# Swapping side chains on a minibinder for a DUF2267 protein

The target is a DUF2267 domain-containing protein from Actinomycetes.

Target sequence: MKYDELIAQVRQTATTFETNEQAESATRTVLTELGKRLGNNEASDLAAQLPPELKDILTDNSDNSGTVDDLDDFLRRVAEHKKAGTTPEEALDHAAAVFSTLAQFVSAGELDDLKSQLPASFSQLLRAD

Starting binder: NSEESREARKRRKEIRWLERLLRAFEKQLAKREAAGLAHTKSTKFLRALIAYIRRKIRELKAQ

Backbone model:
């Protein structure tokens, strides 16, 4: 899947984006915070299934810290990223759009691995019943 | 008609999803309040998130 197609899918999935640039920025922000919660091996495995433009975001943020916090803290940190003014509404809408898009782009095995690395609450971002 | 039925099913799925999120966040809020952390920046964000989700559920149910 090409980068432009991934960004277009994110924009199409969320309701709060007005431009592709906003969808791109939100995608990069959510992946930055996601990467901080992944070990180096998991970040590399996920990055291998992403467009080149997004790979370094995961691997650069994954070192050994292994941040472990609940979904609401994740969303707060997404909202607090250098892009000022993201509301709780926007943070949830953006994160849910990115996770839903990743679920379509990565293998089922990688998605299962991702779910096992994150607190169970993160599965709540996926709209699948 | 089938378009209305499809939209109603999508709306019900969205409501169920939001209700799952809401229950998870309300449980987390109760933990922070019990721990004496009701006034923190993290808890303020969580309350705003809960308020948004409750409002969204009401709006979807009113459609």
């Amino acid at each position: 899947m090409k980068y432009d197609e991934l960004i277009a899918q994110v924009r199409q999935t969320a309701t709060t984006f007005e431009t592709n640039e906003q969808a791109e920025s939100a995608t990069r922000t959510v992946l930055t915070e996601l990467g901080k919660r992944l070990g180096n091996n998991e970040a590399s495995d996920l990055a291998a299934q992403l467009p080149p433009e997004l790979k370094d975001i995961l691997t650069d943020n994954s070192d050994n810290s292994g941040t472990v916090d609940d979904l609401d803290d994740f969303l707060r940190r997404v909202a607090e990223h250098k892009k000022a003014g993201t509301t709780p509404e926007e943070a949830l809408d953006h994160a849910a759009a990115v996770f839903s898009t990743l679920a379509q782009f990565v293998s089922a095995g990688e998605l299962d691995d991702l779910k096992s690395q994150l607190p169970a609450s993160f599965s709540q971002l996926l709209r699948a019943d | 008609n089938s378009e209305e039925s499809r939209e109603a099913r999508k709306r019900r799925k969205e409501i169920r999803w939001l209700e799952r999120l809401l229950r998870a966040f309300e449980k987390q809020l109760a933990k922070r309040e019990a721990a004496g952390l009701a006034h923190t920046k993290s808890t303020k964000f969580l309350r705003a998130l809960i308020a948004y989700i409750r409002r969204k559920i009401r709006e979807l149910k009113a459609q």

Every structure and binding effect described here is a computational prediction, not a measurement.

Variant 1. Model output for K13R with I53V: impaired binding. On the binder's first helix, Lys13 only grazes target Asp129, while arginine forms a salt bridge with it. On the second helix, Ile53 rests against target Leu92, which the shorter valine hardly reaches. Lost hydrophobic packing may outweigh the new charge pair. The starting binder remains the working design.

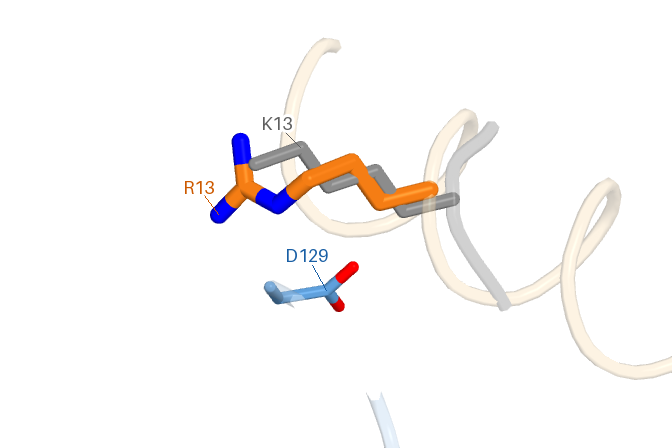
K13R near target Asp129, with the old side chain gray, the new one orange and target residues blue. Throughout, dashed lines are the polar contacts of just the one model drawn; a bond that most other predictions lack is treated as absent in the text.

Variant 2. As for L46Q with L49I, the binder is predicted to hold the target far more loosely. In the second helix, Leu46 lies against target Asp72, and Leu49 against target Pro88 and Leu92. The variant has no reliable placement, so its contacts cannot tell us which swap matters. Neither is kept.

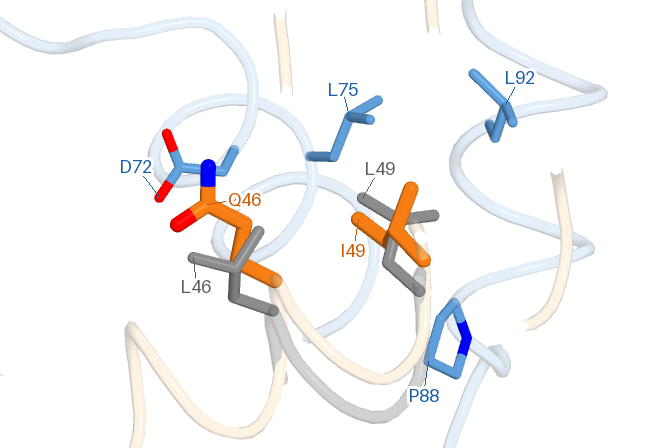
L49I and L46Q with target Asp72, Leu75, Pro88 and Leu92.

Variant 3. In the model, R32P with A48M renders the binder much less sticky. Arg32, in the first helix, forms salt bridges with target Asp72 and Asp73; proline holds no steady contact and tends to disrupt helices. Met48 touches target Pro88 as alanine does. Position 32 is the likelier cause, though the swaps are not separated. Both are dropped.

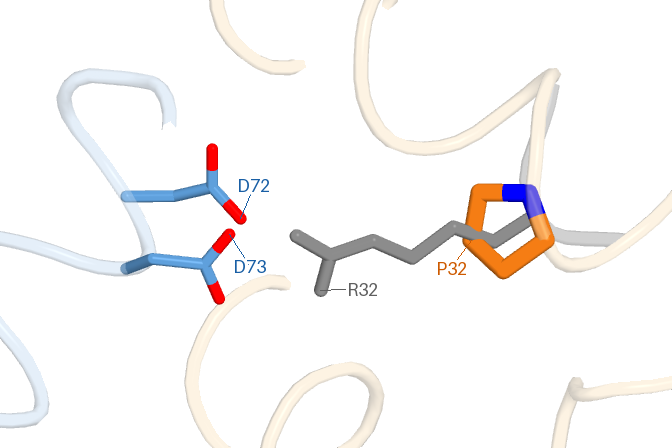
R32P beside target Asp72 and Asp73.

Variant 4. The bottom line on Q28M is poorer predicted binding, so glutamine stays. Gln28, in the first helix, sits against Asp70 in a target loop. Methionine shifts to target Asp72, and binder Leu46 loses its contact there, although binder Tyr52 gains a hydrogen bond to target Asp93. A neutral amide probably suits this acidic patch better than a greasy chain.

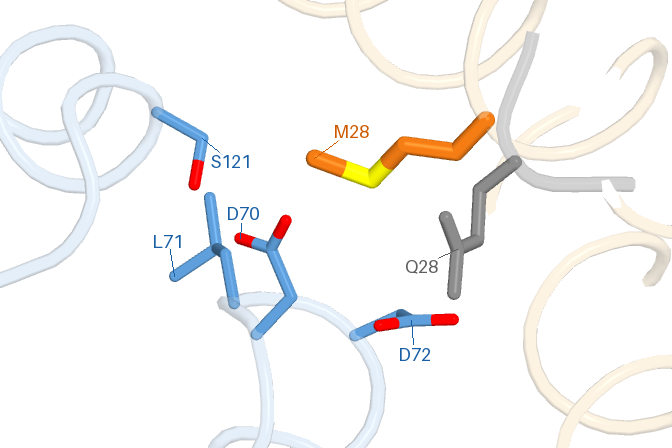
Q28M with target Asp70, Leu71, Asp72 and Ser121.

Variant 5. Here is the call for E14A with Q28E: predicted binding is sharply down. Alanine cannot make the salt bridge from first-helix Glu14 to target Arg127, and Glu28 would bring negative charge near target Asp70 and Asp72. Either could hurt, but the model finds no dependable arrangement to inspect. Both are discarded.

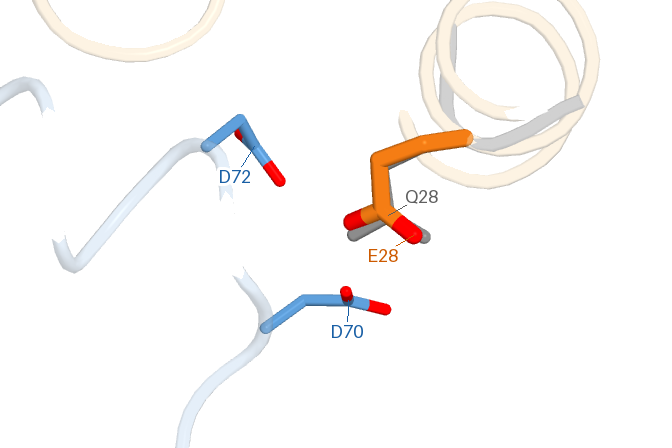
Q28E laid onto the earlier design's pose, with target Asp70 and Asp72.

Variant 6. With K41E in place, the binder roughly matches the working design in predicted binding. Lys41, in the second helix, pairs with target Glu80 but also sits near the like charge of target Arg76. Glutamate makes no lasting contact. Losing an attraction and a repulsion together may simply cancel out. Lysine is retained.

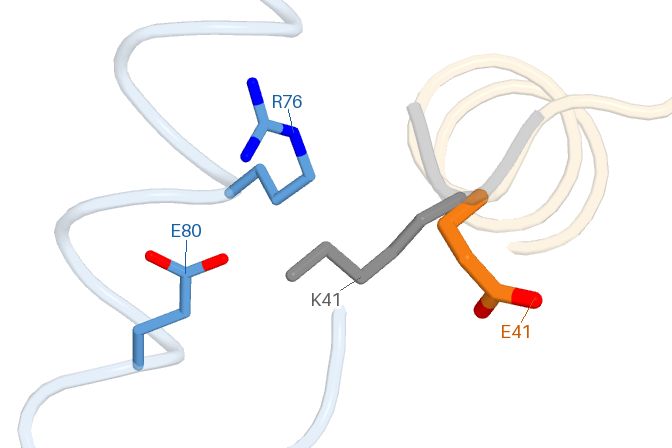
K41E with target Arg76 and Glu80.

Variant 7. Model output for W17Y with Y52F: weaker binding. Trp17, in the first helix, covers target Ala96 and Arg127 and hydrogen-bonds to the backbone of target Gln124. Tyrosine leaves Ala96, lies along target Leu125 to Arg127, and bonds to the Leu125 backbone instead. In the second helix, Phe52 preserves tyrosine's contacts with target Glu89 and Leu92. The smaller ring at 17 is thus a plausible but unproven cause. Neither swap is adopted.

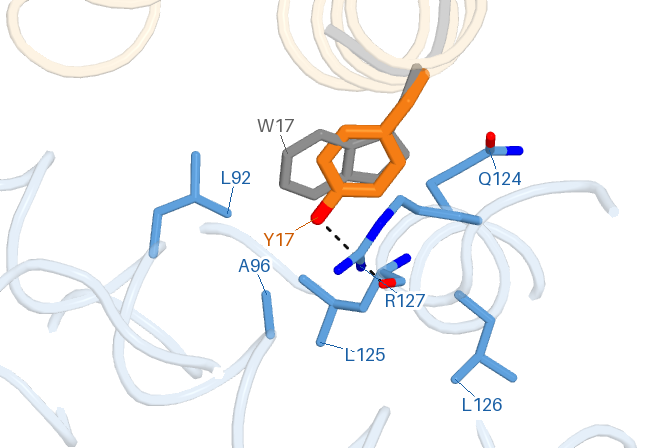
W17Y with target Leu92, Ala96, Gln124, Leu125, Leu126 and Arg127.

Variant 8. For K41N with L46V, the prediction is much looser binding. Asn41 gives up the bridge to target Glu80, while Val46 still touches target Asp72. Since variant 6 sheds the same bridge harmlessly, suspicion falls on valine, which is shorter than leucine and less comfortable in helices. The contacts, including a few gained along the binder's first helix, do not explain the drop. The pair is set aside.

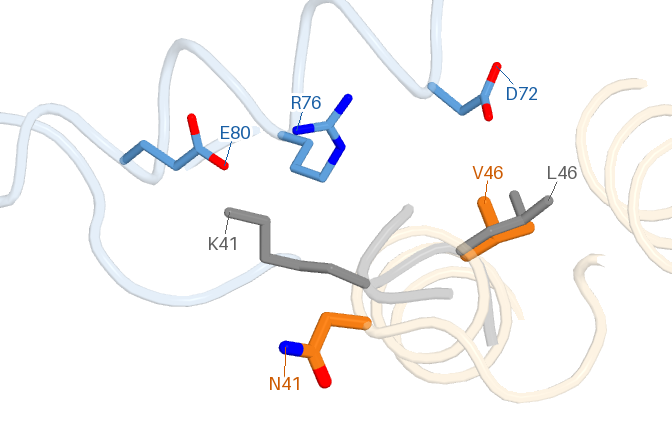
L46V and K41N with target Asp72, Arg76 and Glu80.

Variant 9. E14K on its own makes the modelled binder far less sticky. It replaces the acidic partner of target Arg127 with a positive charge, which could turn attraction into repulsion. That remains a guess, because the complex cannot be placed with confidence. The working design is unchanged.

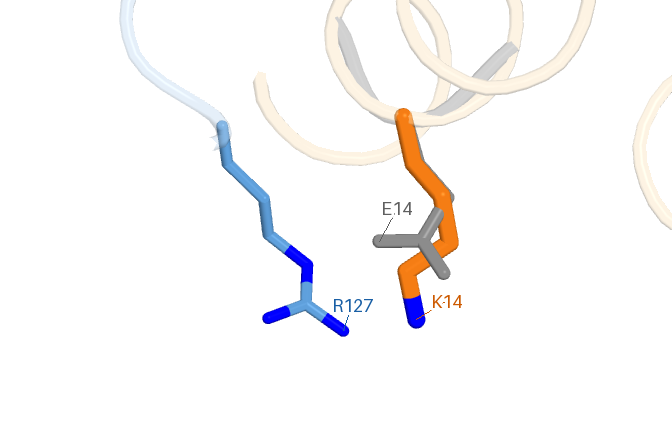
E14K laid onto the earlier design's pose, with target Arg127.

Variant 10. The bottom line on E14K with L21F is much poorer predicted binding. Leu21, in the first helix, nestles against target Leu92 and Gln124, where a rigid ring might crowd. However, the binder again has no trustworthy position, and E14K alone does as much, so we learn little about phenylalanine. Neither swap is kept.

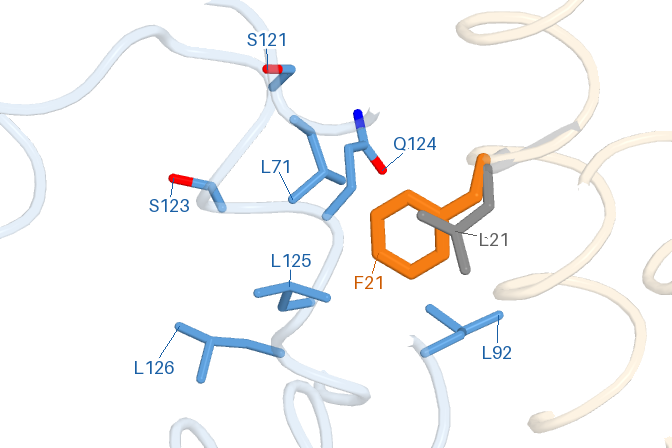
L21F laid onto the earlier design's pose, with target Leu71, Leu92, Ser121 and Ser123 to Leu126.

Variant 11. Here is the call for E14K with Y52M: predicted binding is up. Lys14 makes no steady contact, so the bridge to target Arg127 is gone. Where Tyr52 touches target Glu89 and Leu92, Met52 touches Pro88 and Glu89. Binder Trp17 now reaches target Leu92, and binder Lys56 pairs with target Glu89, although binder Arg20 nears the like charge of target Arg127. Only Y52M separates this from variant 9, so methionine makes the difference, perhaps by letting the helices settle more snugly. Both swaps enter the working design.

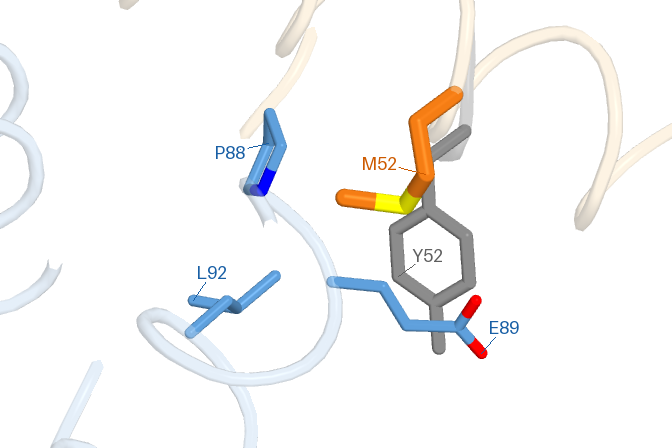
Y52M with target Pro88, Glu89 and Leu92.

Variant 12. With L21H and K41Q in place, the binder is predicted to fall far short of the working design. His21 touches target Gln124 and Leu125 but loses leucine's contact with target Leu92. Gln41 forfeits the bridge to target Glu80 and only brushes target Arg76. Given variant 6, the polar ring at a hydrophobic contact seems the likelier problem. Both are dropped.

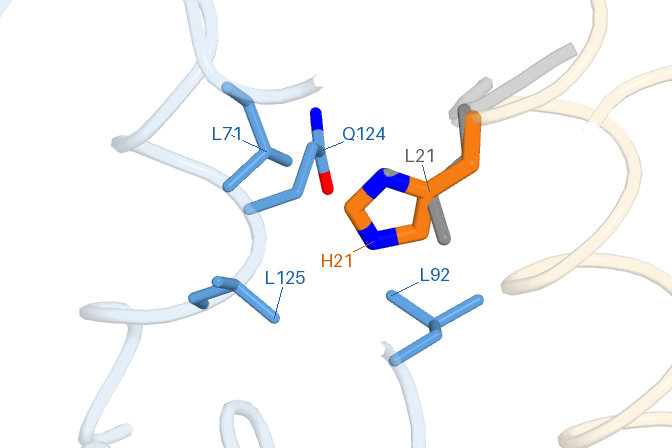
L21H with target Leu71, Leu92, Gln124 and Leu125.

Variant 13. Model output for L49Y with K56L: severely impaired binding. Leu49 now lies against target Asp72, Leu75 and Pro88. Tyrosine keeps the last two and hydrogen-bonds to the Pro88 backbone, but binder Phe45 loses target Ala79 and Pro88, as if displaced by the bulkier ring. Further along the second helix, Leu56 touches target Glu89 without lysine's salt bridge. Either loss could matter, and neither swap is kept.

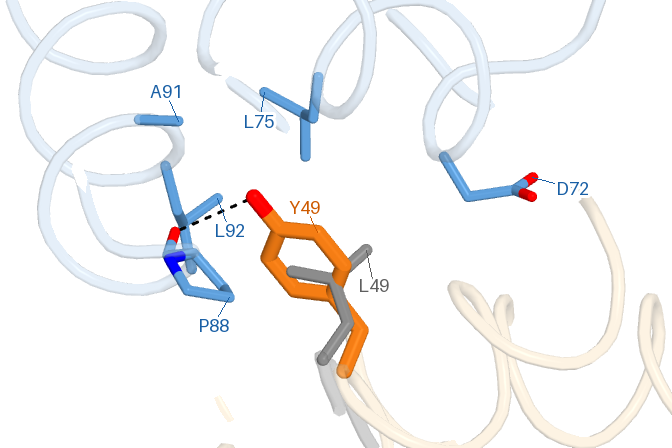
L49Y with target Asp72, Leu75, Pro88, Ala91 and Leu92.

Variant 14. As for R20Y with M52F, the binder is expected to grip far more loosely. The swaps remove first-helix Arg20, which hydrogen-bonds to target Gln124, and put a rigid ring where methionine meets target Pro88 and Glu89. No convincing complex emerges, so the cause is unresolved. Arg20 and Met52 stay.

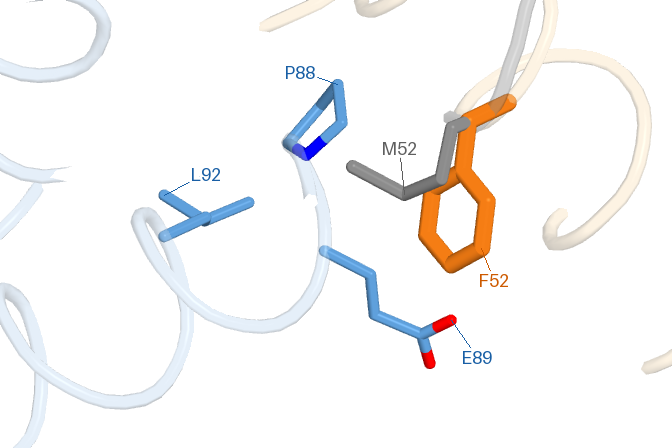
M52F laid onto the earlier design's pose, with target Pro88, Glu89 and Leu92.

Variant 15. R32K renders the binder stickier in the model. Lysine keeps both of arginine's salt bridges, to target Asp72 and Asp73. Binder Gln28 gains contact with target Asp72, while binder Trp17 loses target Leu92. The smaller charged tip may fit the acidic patch better, though the contacts give no clear reason. Lys32 joins the working design.

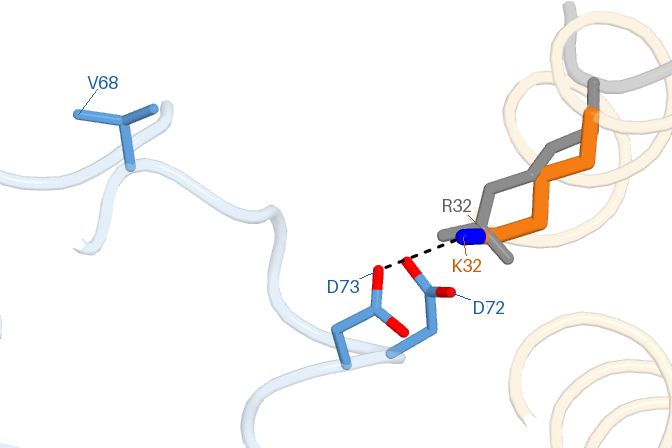
R32K with target Val68, Asp72 and Asp73.

Variant 16. The bottom line on A24L with L46T is improved predicted binding. In the first helix, Ala24 scarcely reaches target Ser121, whereas leucine rests against it. Thr46 keeps leucine's contact with target Asp72 and adds a hydrogen bond, which the similarly shaped valine of variant 8 cannot offer. Binder Trp17 regains target Leu92 as binder Ile53 loses it. Either swap could supply the gain, and both are carried forward.

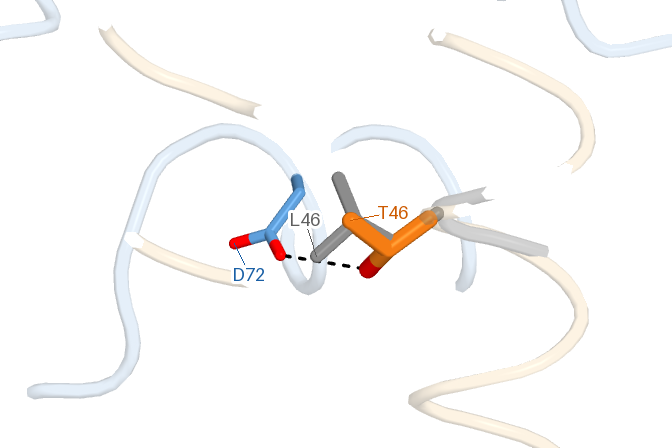
L46T beside target Asp72.

Variant 17. Here is the call for K32F: predicted binding is steeply down. Lysine bridges target Asp72 and Asp73, while the uncharged ring only skims them. Binder Gln28 also loses target Asp70, and binder Met52 loses target Pro88; small gains elsewhere do not compensate. This single swap suggests that position 32 needs its positive charge, and lysine stays.

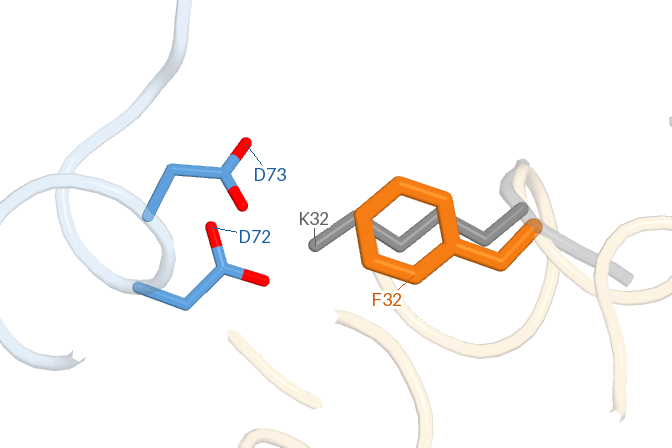
K32F beside target Asp72 and Asp73.

The best design is variant 16, carrying E14K, A24L, R32K, L46T and Y52M. It is predicted to bind far better than the starting binder, with a confidently modelled interface.

Final binder: NSEESREARKRRKKIRWLERLLRLFEKQLAKKEAAGLAHTKSTKFTRALIAMIRRKIRELKAQ

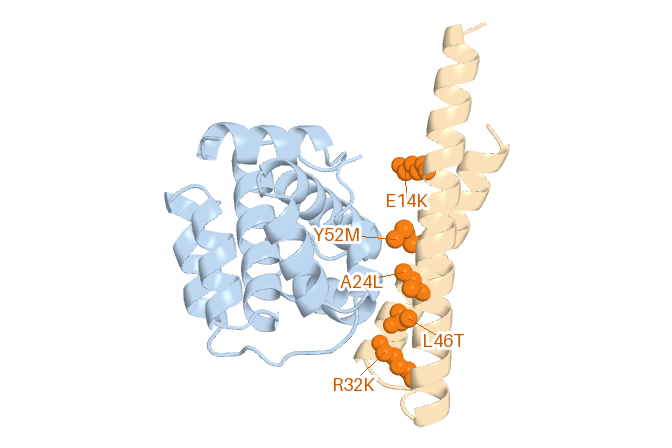
The final complex, with the target pale blue, the binder pale orange and side chains that differ from the start as orange spheres.

The predictions favor a binder that combines hydrophobic packing with polar partners for the target's acids. Binder Trp17 and Leu21 cover target Leu92 and Gln124, Leu24 meets target Ser121, and Phe25 meets target Leu71. Binder Phe45 and Leu49 cover target Leu75 and Pro88, with flexible Met52 alongside. At target Asp70, Asp72 and Asp73, the favored set is a positive charge at binder position 32, preferably lysine, a neutral amide at 28 and hydrogen-bonding side chains at 42 and 46, here serine and threonine. Binder Arg20 hydrogen-bonds to target Gln124, while binder Arg55 and Lys56 pair with target Glu89.

The predictions argue most directly against phenylalanine at binder position 32, methionine at 28, and lysine at 14 without Met52. Proline at 32, acid at 28, a smaller ring at 17, and rings at 21 or 49 also look unfavorable, although each appears only alongside another swap.